The target is the protein component of ribonuclease P from Desulfobulbaceae, part of the enzyme that trims the 5′ ends of precursor tRNAs. The site is a largely helical surface that mixes hydrophobic and charged side chains, and the binder is a 119-residue nanobody.

Target sequence: MQRSGQRNSKRLRKTGEFNRVYRNGARLYGKGFTLVYLRDEQSDNRVSESRLGISVPRKVGNAVQRNRIKRIIREAFRLHREVFPQYSDIVFAVRPGFPLTGMQAVRDAVAVLITRGMK

Starting nanobody: QVQLVESGGGLVQAGGTLKLSCAASGSISSILVMAWYRQAPGKQRELVASITRSGTTDYADSVKGRFTISKDNAENTLYLRMNSLKPEDTAVYYCKALKAYNPKVHDYWGQGTQVTVSS

Co-folded model of the target and the binder:
């Protein structure tokens, strides 16, 4: 059984990883959040997985609200990976006024945003 | 595979109304998003409206308030109701089905239906 690690985990954790995505990634602007993603040129390999980092600044809400926001975003990514950019490091950057209150709302918001960004 | 067949296009005077339909058949249970695109002569294809599996909609700014996307899950049919039509809405309208945001999983397109709006 493979253990969860930083490279093999589905999460971005280090500040350098976030900064690399912010510096080089494509941006999609939603209501109350920005999705930034940096596509890896790793091949069409089916085992290559996207990783997700979540940024919820203190100005978004209190700790309970911020933790709930993180949880629903993680759940959307875990259960509905197919709607997120493939082969990418992804930052989900939440801003004040974030309107989404459940995992399905996050899934749908991401699906819409990605659809608009693809031609 | 997925088959998409559009209908309902035609010639209409400015200010008029049309309703486009897109019948979906085949392996449709995994469709994440259905959408209408349009392409006017000499222009790039553009997203007009989209609807997710759970019913979340999105619209291009140029059509907000005039167009309504909807679907009938029992009939596997996507609709676009177009009110207050303008000459600049003249285009071939395409139905699109998206099953995943993986480049190895196909987007499916209809053949298109012509909408012509006369002054």
């Amino acid at each position: 059984m493979q253990r969860s690690g930083q490279r093999n985990s589905k999460r971005l954790r280090k500040t350098g990883e976030f900064n690399r995505v912010y510096r080089n990634g494509a941006r999609l602007y939603g209501k109350g959040f920005t999705l930034v993603y940096l596509r890896d040129e790793q091949s069409d390999n089916r085992v290559s997985e996207s990783r997700l980092g979540i940024s919820v600044p203190r100005k978004v809400g209190n700790a309970v609200q911020r933790n709930r926001i993180k949880r629903i975003i993680r759940e959307a990514f875990r259960l509905h990976r197919e709607v997120f950019p493939q082969y990418s490091d992804i930052v989900f950057a939440v801003r004040p006024g974030f309107p989404l209150t459940g995992m399905q709302a996050v899934r749908d918001a991401v699906a819409v945003l990605i659809t608009r960004g693809m031609k | 595979q997925v088959q998409l067949v559009e209908s309902g296009g035609g010639l209409v005077q400015a200010g008029g109304t049309l309703k486009l339909s897109c019948a979906a058949s085949g392996s449709i249970s995994s469709i994440l998003v259905m959408a209408w695109y349009r392409q006017a002569p000499g222009k790039q294809r553009e997203l007009v409206a989209s609807i997710t599996r759970s019913g979340t909609t999105d619209y291009a700014d140029s059509v907000k308030g005039r167009f309504t996307i909807s679907k009938d899950n029992a009939e596997n049919t996507l609709y676009l109701r177009m009110n207050s039509l303008k000459p600049e809405d003249t285009a071939v309208y395409y139905c699109k089905a998206l099953k995943a945001y993986n480049p190895k999983v196909h987007d499916y397109w209809g053949q298109g239906t012509q909408v012509t709006v006369s002054s």

Numbering runs sequentially along each chain and follows no antibody scheme. Every structure and binding outcome here is computed, and none is measured.

One side of the site runs from the target's His80 to Gln86, the other from Arg107 to Lys119. At the start, the nanobody's CDR1 loop rests on target Glu82, Val83 and Thr115, while CDR2 meets Arg107, Asp108, Val112 and Arg116. CDR3 spans both sides. Each mutant is built on the best design so far, called the parent, and compared with it.

What does T52E do in CDR2?

Prediction: It is expected to weaken binding. The parent's Thr52 grazes target Asp108, Ala111 and Val112, whereas the mutant cannot be placed reliably. A longer, negatively charged side chain probably sits poorly beside an aspartate and hydrophobic neighbours. The starting design remains the parent.

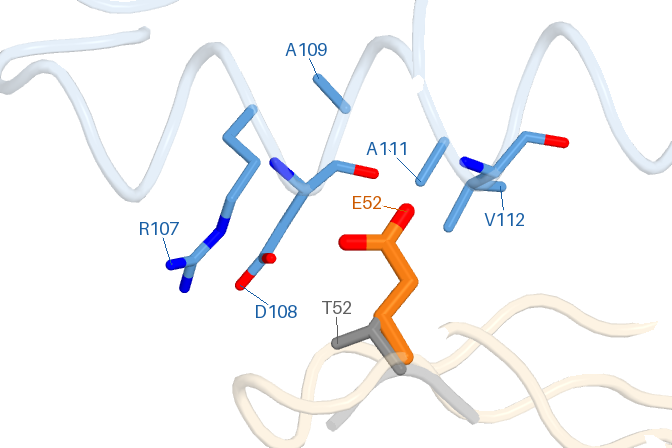
T52E is laid onto the parent's pose, with the old side chain gray, the new one orange and target residues, including Asp108, Ala111 and Val112, blue. These views use one predicted model apiece and draw its polar contacts as dashes; some don't hold up in repeat predictions, and the text doesn't count them.

How does L32Y fare in CDR1?

Prediction: Computed affinity is higher, and this mutant becomes the parent. Leu32 lies against target Glu82 and Val83. Tyr32 keeps both, reaches Arg107 and hydrogen-bonds to His80, while the binder's Ala100 settles against Glu82. Tyrosine seems to suit this partly polar patch because its ring preserves the packing and its hydroxyl can form hydrogen bonds.

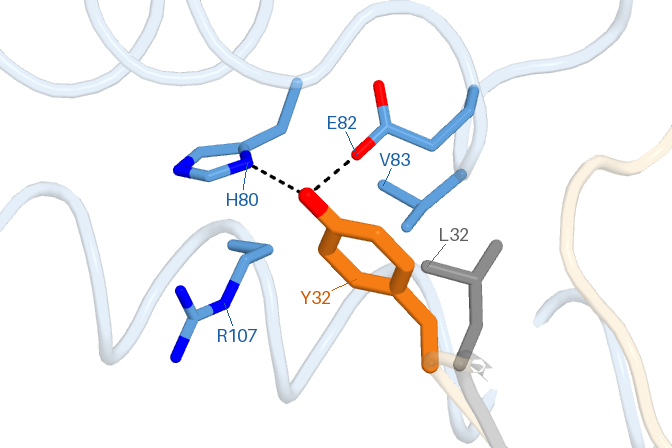
L32Y is shown with target His80, Glu82, Val83 and Arg107.

What about S54N+K99H+K104W, across CDR2 and CDR3?

Prediction: This mutant is far inferior by the score. In the parent, Ser54 hydrogen-bonds to target Asp108, Lys99 brushes target Glu82 and Lys104 leans on target Tyr87. No trustworthy complex emerges for the mutant, and the blame cannot be assigned to any single change.

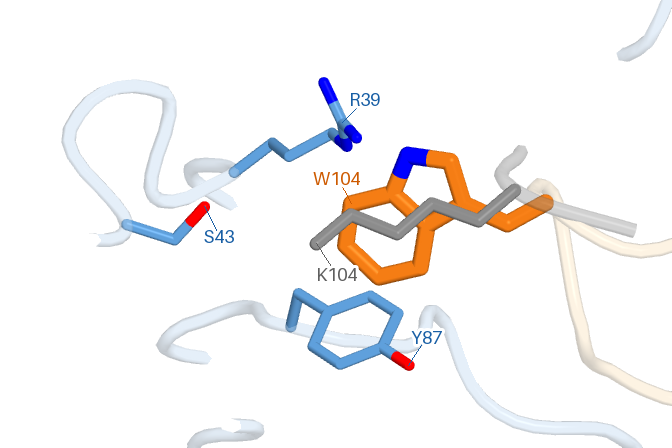
K104W is overlaid on the parent's pose near target Arg39, Ser43 and Tyr87.

What happens with T52H in CDR2?

Prediction: Modelled affinity is much lower. Threonine's light contact with target Asp108, Ala111 and Val112 gives way to an uncertain binding mode. Histidine, like glutamate, is larger and lacks threonine's branch near the backbone, so shape may matter here as well as charge.

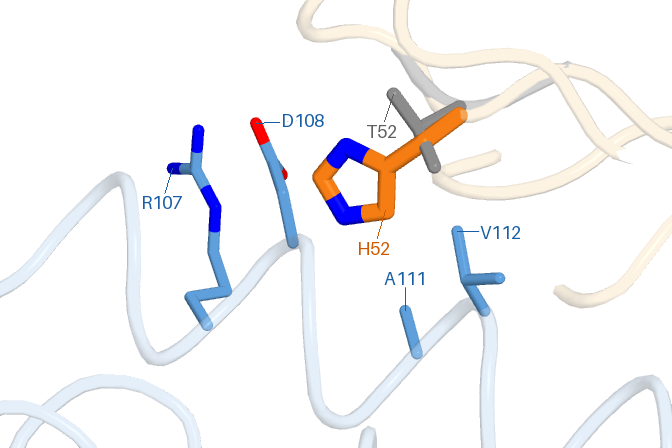
T52H is laid onto the parent's pose beside target Arg107, Asp108, Ala111 and Val112.

Where does D58S+Y101S+N102D lead?

Prediction: The combination is predicted to weaken binding greatly. The parent's Asp58, in CDR2, touches target Val112 and forms a salt bridge with Arg116. In CDR3, Tyr101 nestles against target Pro85, Ile114 and Met118, and Asn102 skims target Gln86 and Tyr87. The serines give up both a charge and an aromatic ring, and either loss could help explain why the mutant has no dependable placement.

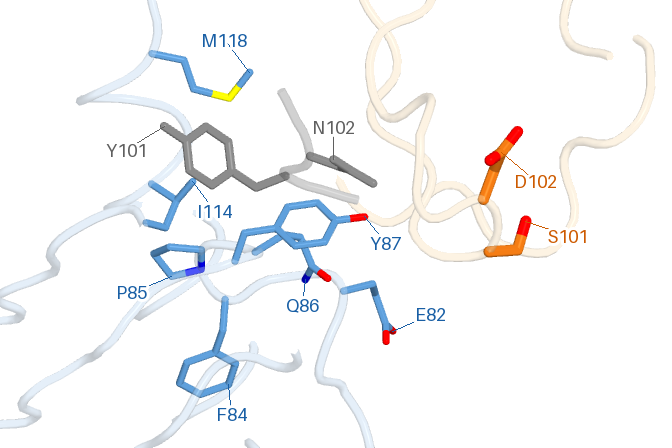
Y101S+N102D is overlaid on the parent's pose among target residues including Pro85, Gln86, Tyr87, Ile114 and Met118.

How does D58Y+K96R+A100I compare?

Prediction: Expected affinity is far lower. Replacing Asp58 removes the charge that pairs with target Arg116. The CDR3 changes enlarge Lys96, at the edge of target Met118, and Ala100, which lies against target Glu82. A lost salt bridge and crowding are both plausible, but the modelled complex is too uncertain to separate them.

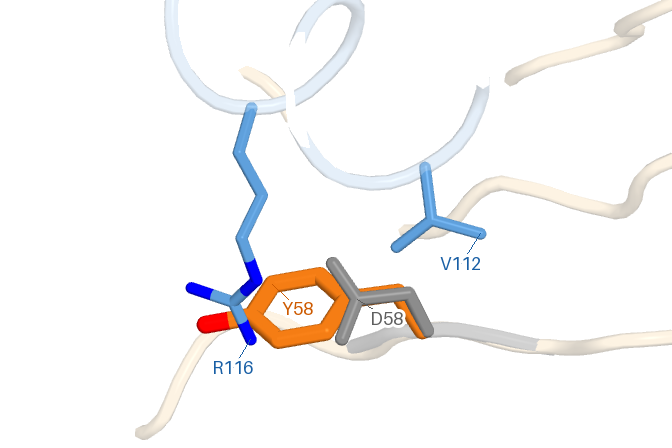
D58Y is placed on the parent's pose next to target Val112 and Arg116.

What is the effect of Y59V in CDR2?

Prediction: Computed affinity is about the same, and the parent stays. Neither tyrosine nor valine keeps a steady hold on the target here, which probably explains the tolerance. The binder's Asn102 picks up packing with target Tyr87, to no clear benefit.

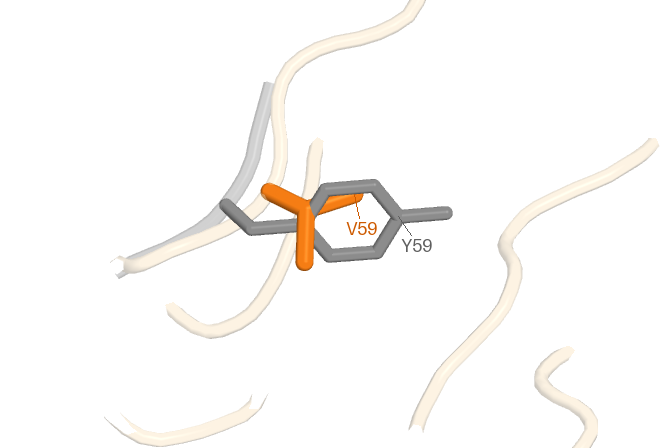
Y59V is shown with no target residue close enough to draw.

And T52S, also in CDR2?

Prediction: It is expected to weaken binding sharply. Serine keeps the hydroxyl and drops only a methyl group near target Asp108, Ala111 and Val112, yet the nanobody no longer finds a convincing position. Such light contacts do not explain so large a loss. Since glutamate and histidine also fare worse, threonine's particular shape may support the fit or the loop's conformation.

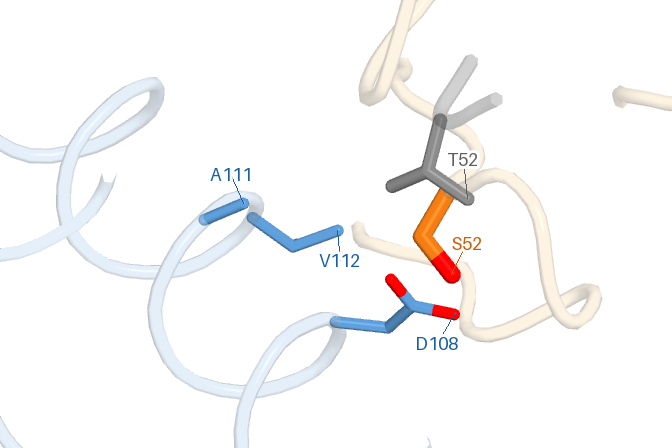
T52S appears beside target Asp108, Ala111 and Val112.

What comes of V33S+S50Y+A100K, one change in each CDR?

Prediction: By the score, the mutant is greatly inferior. The parent's Val33 rests on target Thr115, which Ser50 only just reaches, and its Ala100 meets target Glu82. Trading a hydrophobic side chain for a polar one while enlarging two small ones could spoil this fit, although the mutant's own contacts are unresolved.

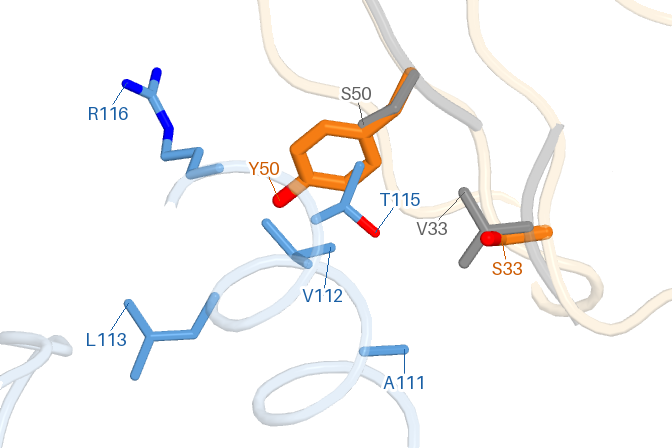
V33S+S50Y is laid onto the parent's pose near target Ala111, Val112, Thr115 and Arg116.

How does Y32H+Y101N+K104I turn out?

Prediction: Modelled affinity is much lower. The changes replace CDR1's hydrogen-bond partner for target His80, the CDR3 ring against target Pro85, Ile114 and Met118, and the lysine beside target Tyr87. No reliable arrangement results. Shrinking both tyrosines may cost packing, but their effects are not isolated.

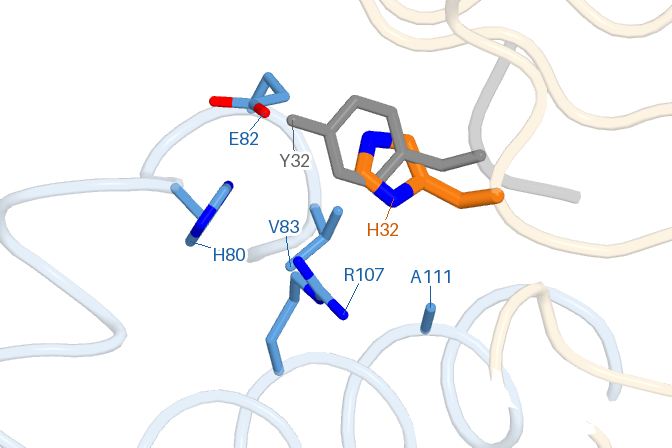
Y32H is drawn with target His80, Glu82, Val83, Arg107 and Ala111.

What does K96Y do at the base of CDR3?

Prediction: This change is predicted to weaken binding severely. Lys96 makes only glancing contact with target Met118, so its contacts say little about why the mutant's placement is so doubtful. A rigid ring in place of a flexible, charged chain might disturb how CDR3 sits.

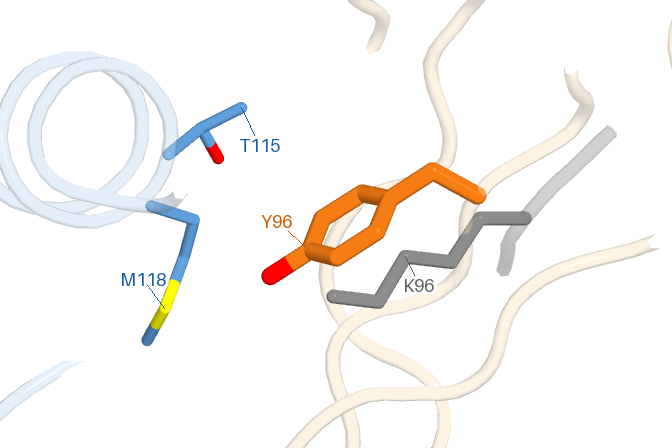
K96Y is shown near target Thr115 and Met118.

What about P103W, further along CDR3?

Prediction: Computed affinity is far lower. Pro103 lies against target Arg39, and with tryptophan the complex becomes uncertain. The bulky indole may be hard to accommodate at this point in the loop.

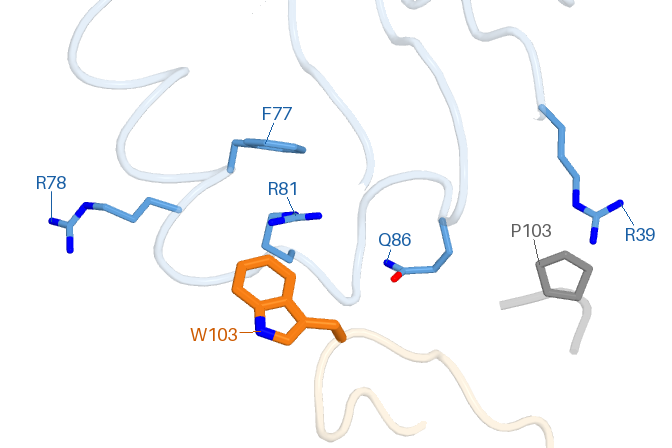
P103W is overlaid on the parent's pose with target Arg39, Phe77, Arg78, Arg81 and Gln86.

How does Y32Q+Y101T+K104W fare?

Prediction: It is far inferior to the parent by the score. The nanobody loses the rings that face target His80 and Val83 from CDR1 and target Ile114 and Met118 from CDR3, and it gains bulk near target Tyr87. With no credible geometry for the mutant, any of these could be responsible.

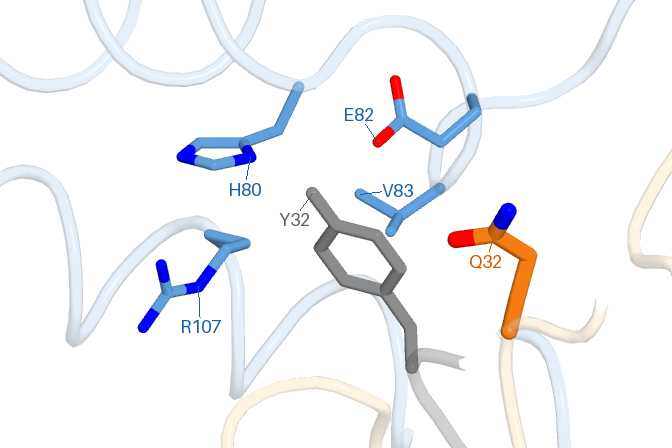
Y32Q appears with target His80, Glu82, Val83 and Arg107.

What happens with Y101S alone?

Prediction: Expected affinity is much lower. The parent's Tyr101 forms backbone hydrogen bonds with target Glu82 and Gln86 and packs against Pro85, Ile114 and Met118. Serine could in principle keep the backbone bonds, yet the mutant has no well-defined position, suggesting that the large side chain helps anchor this parent's CDR3. That also fits the combined mutants carrying serine, asparagine or threonine here.

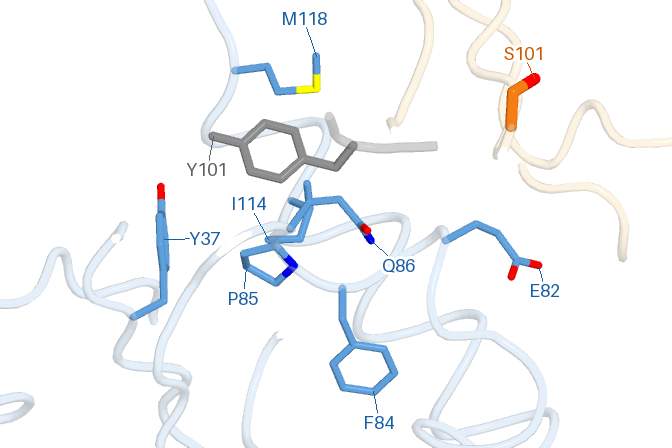
Y101S is laid onto the parent's pose among target residues including Glu82, Pro85, Gln86, Ile114 and Met118.

What is the effect of P103K in CDR3?

Prediction: The change is predicted to strengthen binding, and it joins L32Y in the parent. Where proline meets target Arg39, lysine only brushes target Glu82 and Gln86, and the nanobody shifts on the site. Its Val33 now reaches target Ala111, while Thr52 and the backbone of Ser54 gain hydrogen bonds to target Asp108. The benefit therefore looks indirect. A flexible residue may let the binder reseat in a way that neither proline nor bulky tryptophan allows.

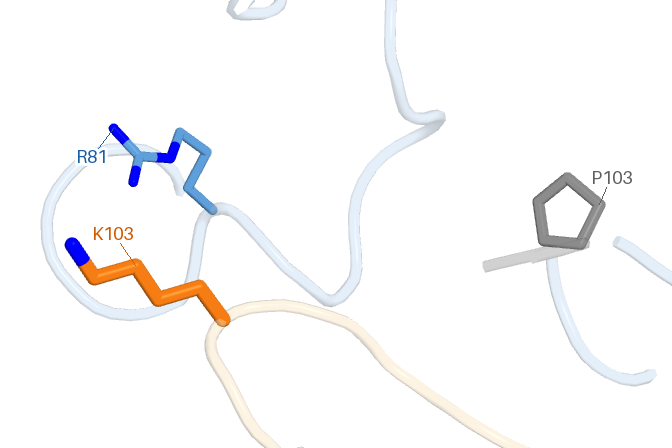
P103K is shown near target Arg81, with the old binder laid onto the new pose.

Where does R53L+D58E+D107A lead?

Prediction: The mutant is superior by the score, and all three changes carry forward. In CDR2, Arg53 holds a positive charge close to target Arg107, and Leu53 keeps the packing without that likely repulsion. Glu58 preserves the salt bridge to target Arg116 but not the contact with Val112. In CDR3, the binder's Asp107 has no steady partner, whereas Ala107 rests on target Met118.

Elsewhere, the binder's Val33 adds target Val112, and its Lys96 hydrogen-bonds to the backbone of target Thr115 and Met118. In exchange, its Leu47 leaves target Thr115 and its Lys104 loses a hydrogen bond to target Tyr87. Charge relief and new packing may both help, but no single change can take the credit.

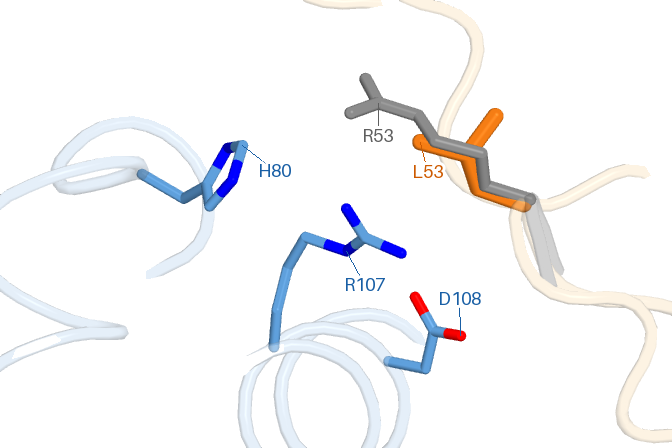
R53L is drawn with target His80, Arg107 and Asp108.

The best design overall is this last mutant, which carries L32Y+R53L+D58E+P103K+D107A. Its predicted affinity is far higher than the starting nanobody's, and its interface is modelled with confidence.

Final nanobody: QVQLVESGGGLVQAGGTLKLSCAASGSISSIYVMAWYRQAPGKQRELVASITLSGTTEYADSVKGRFTISKDNAENTLYLRMNSLKPEDTAVYYCKALKAYNKKVHAYWGQGTQVTVSS

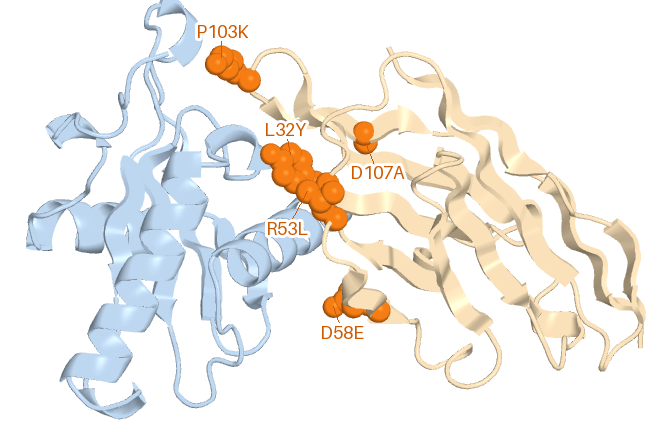
The whole final complex shows the target in pale blue, the binder in pale orange and the side chains that differ from the start as orange spheres.

Against this target, the predictions favor a binder that covers the hydrophobic surface and matches the polar groups around it. In CDR1, that means Tyr32 to pack and hydrogen-bond around target His80 and Glu82, and hydrophobic Val33 on target Ala111, Val112 and Thr115. In CDR2, they favor the small, polar Thr52 and Ser54 facing target Asp108, uncharged Leu53 beside target Arg107, and an acid at position 58 for target Arg116. In CDR3, Lys96 bonds to the target backbone, Leu98 and Ala107 cover target Met118, and lysine is preferred at position 103.

The predictions argue against replacing the binder's Thr52, even with serine, and against tyrosine at 96 or tryptophan at 103. Shrinking Tyr101 is also costly in the parent where it is tried, although that residue is not among the final design's contacts. Light contact is no licence to change a residue: Thr52 and Lys96 hardly reach the target in an earlier pose, yet both hydrogen-bond to it in the final one.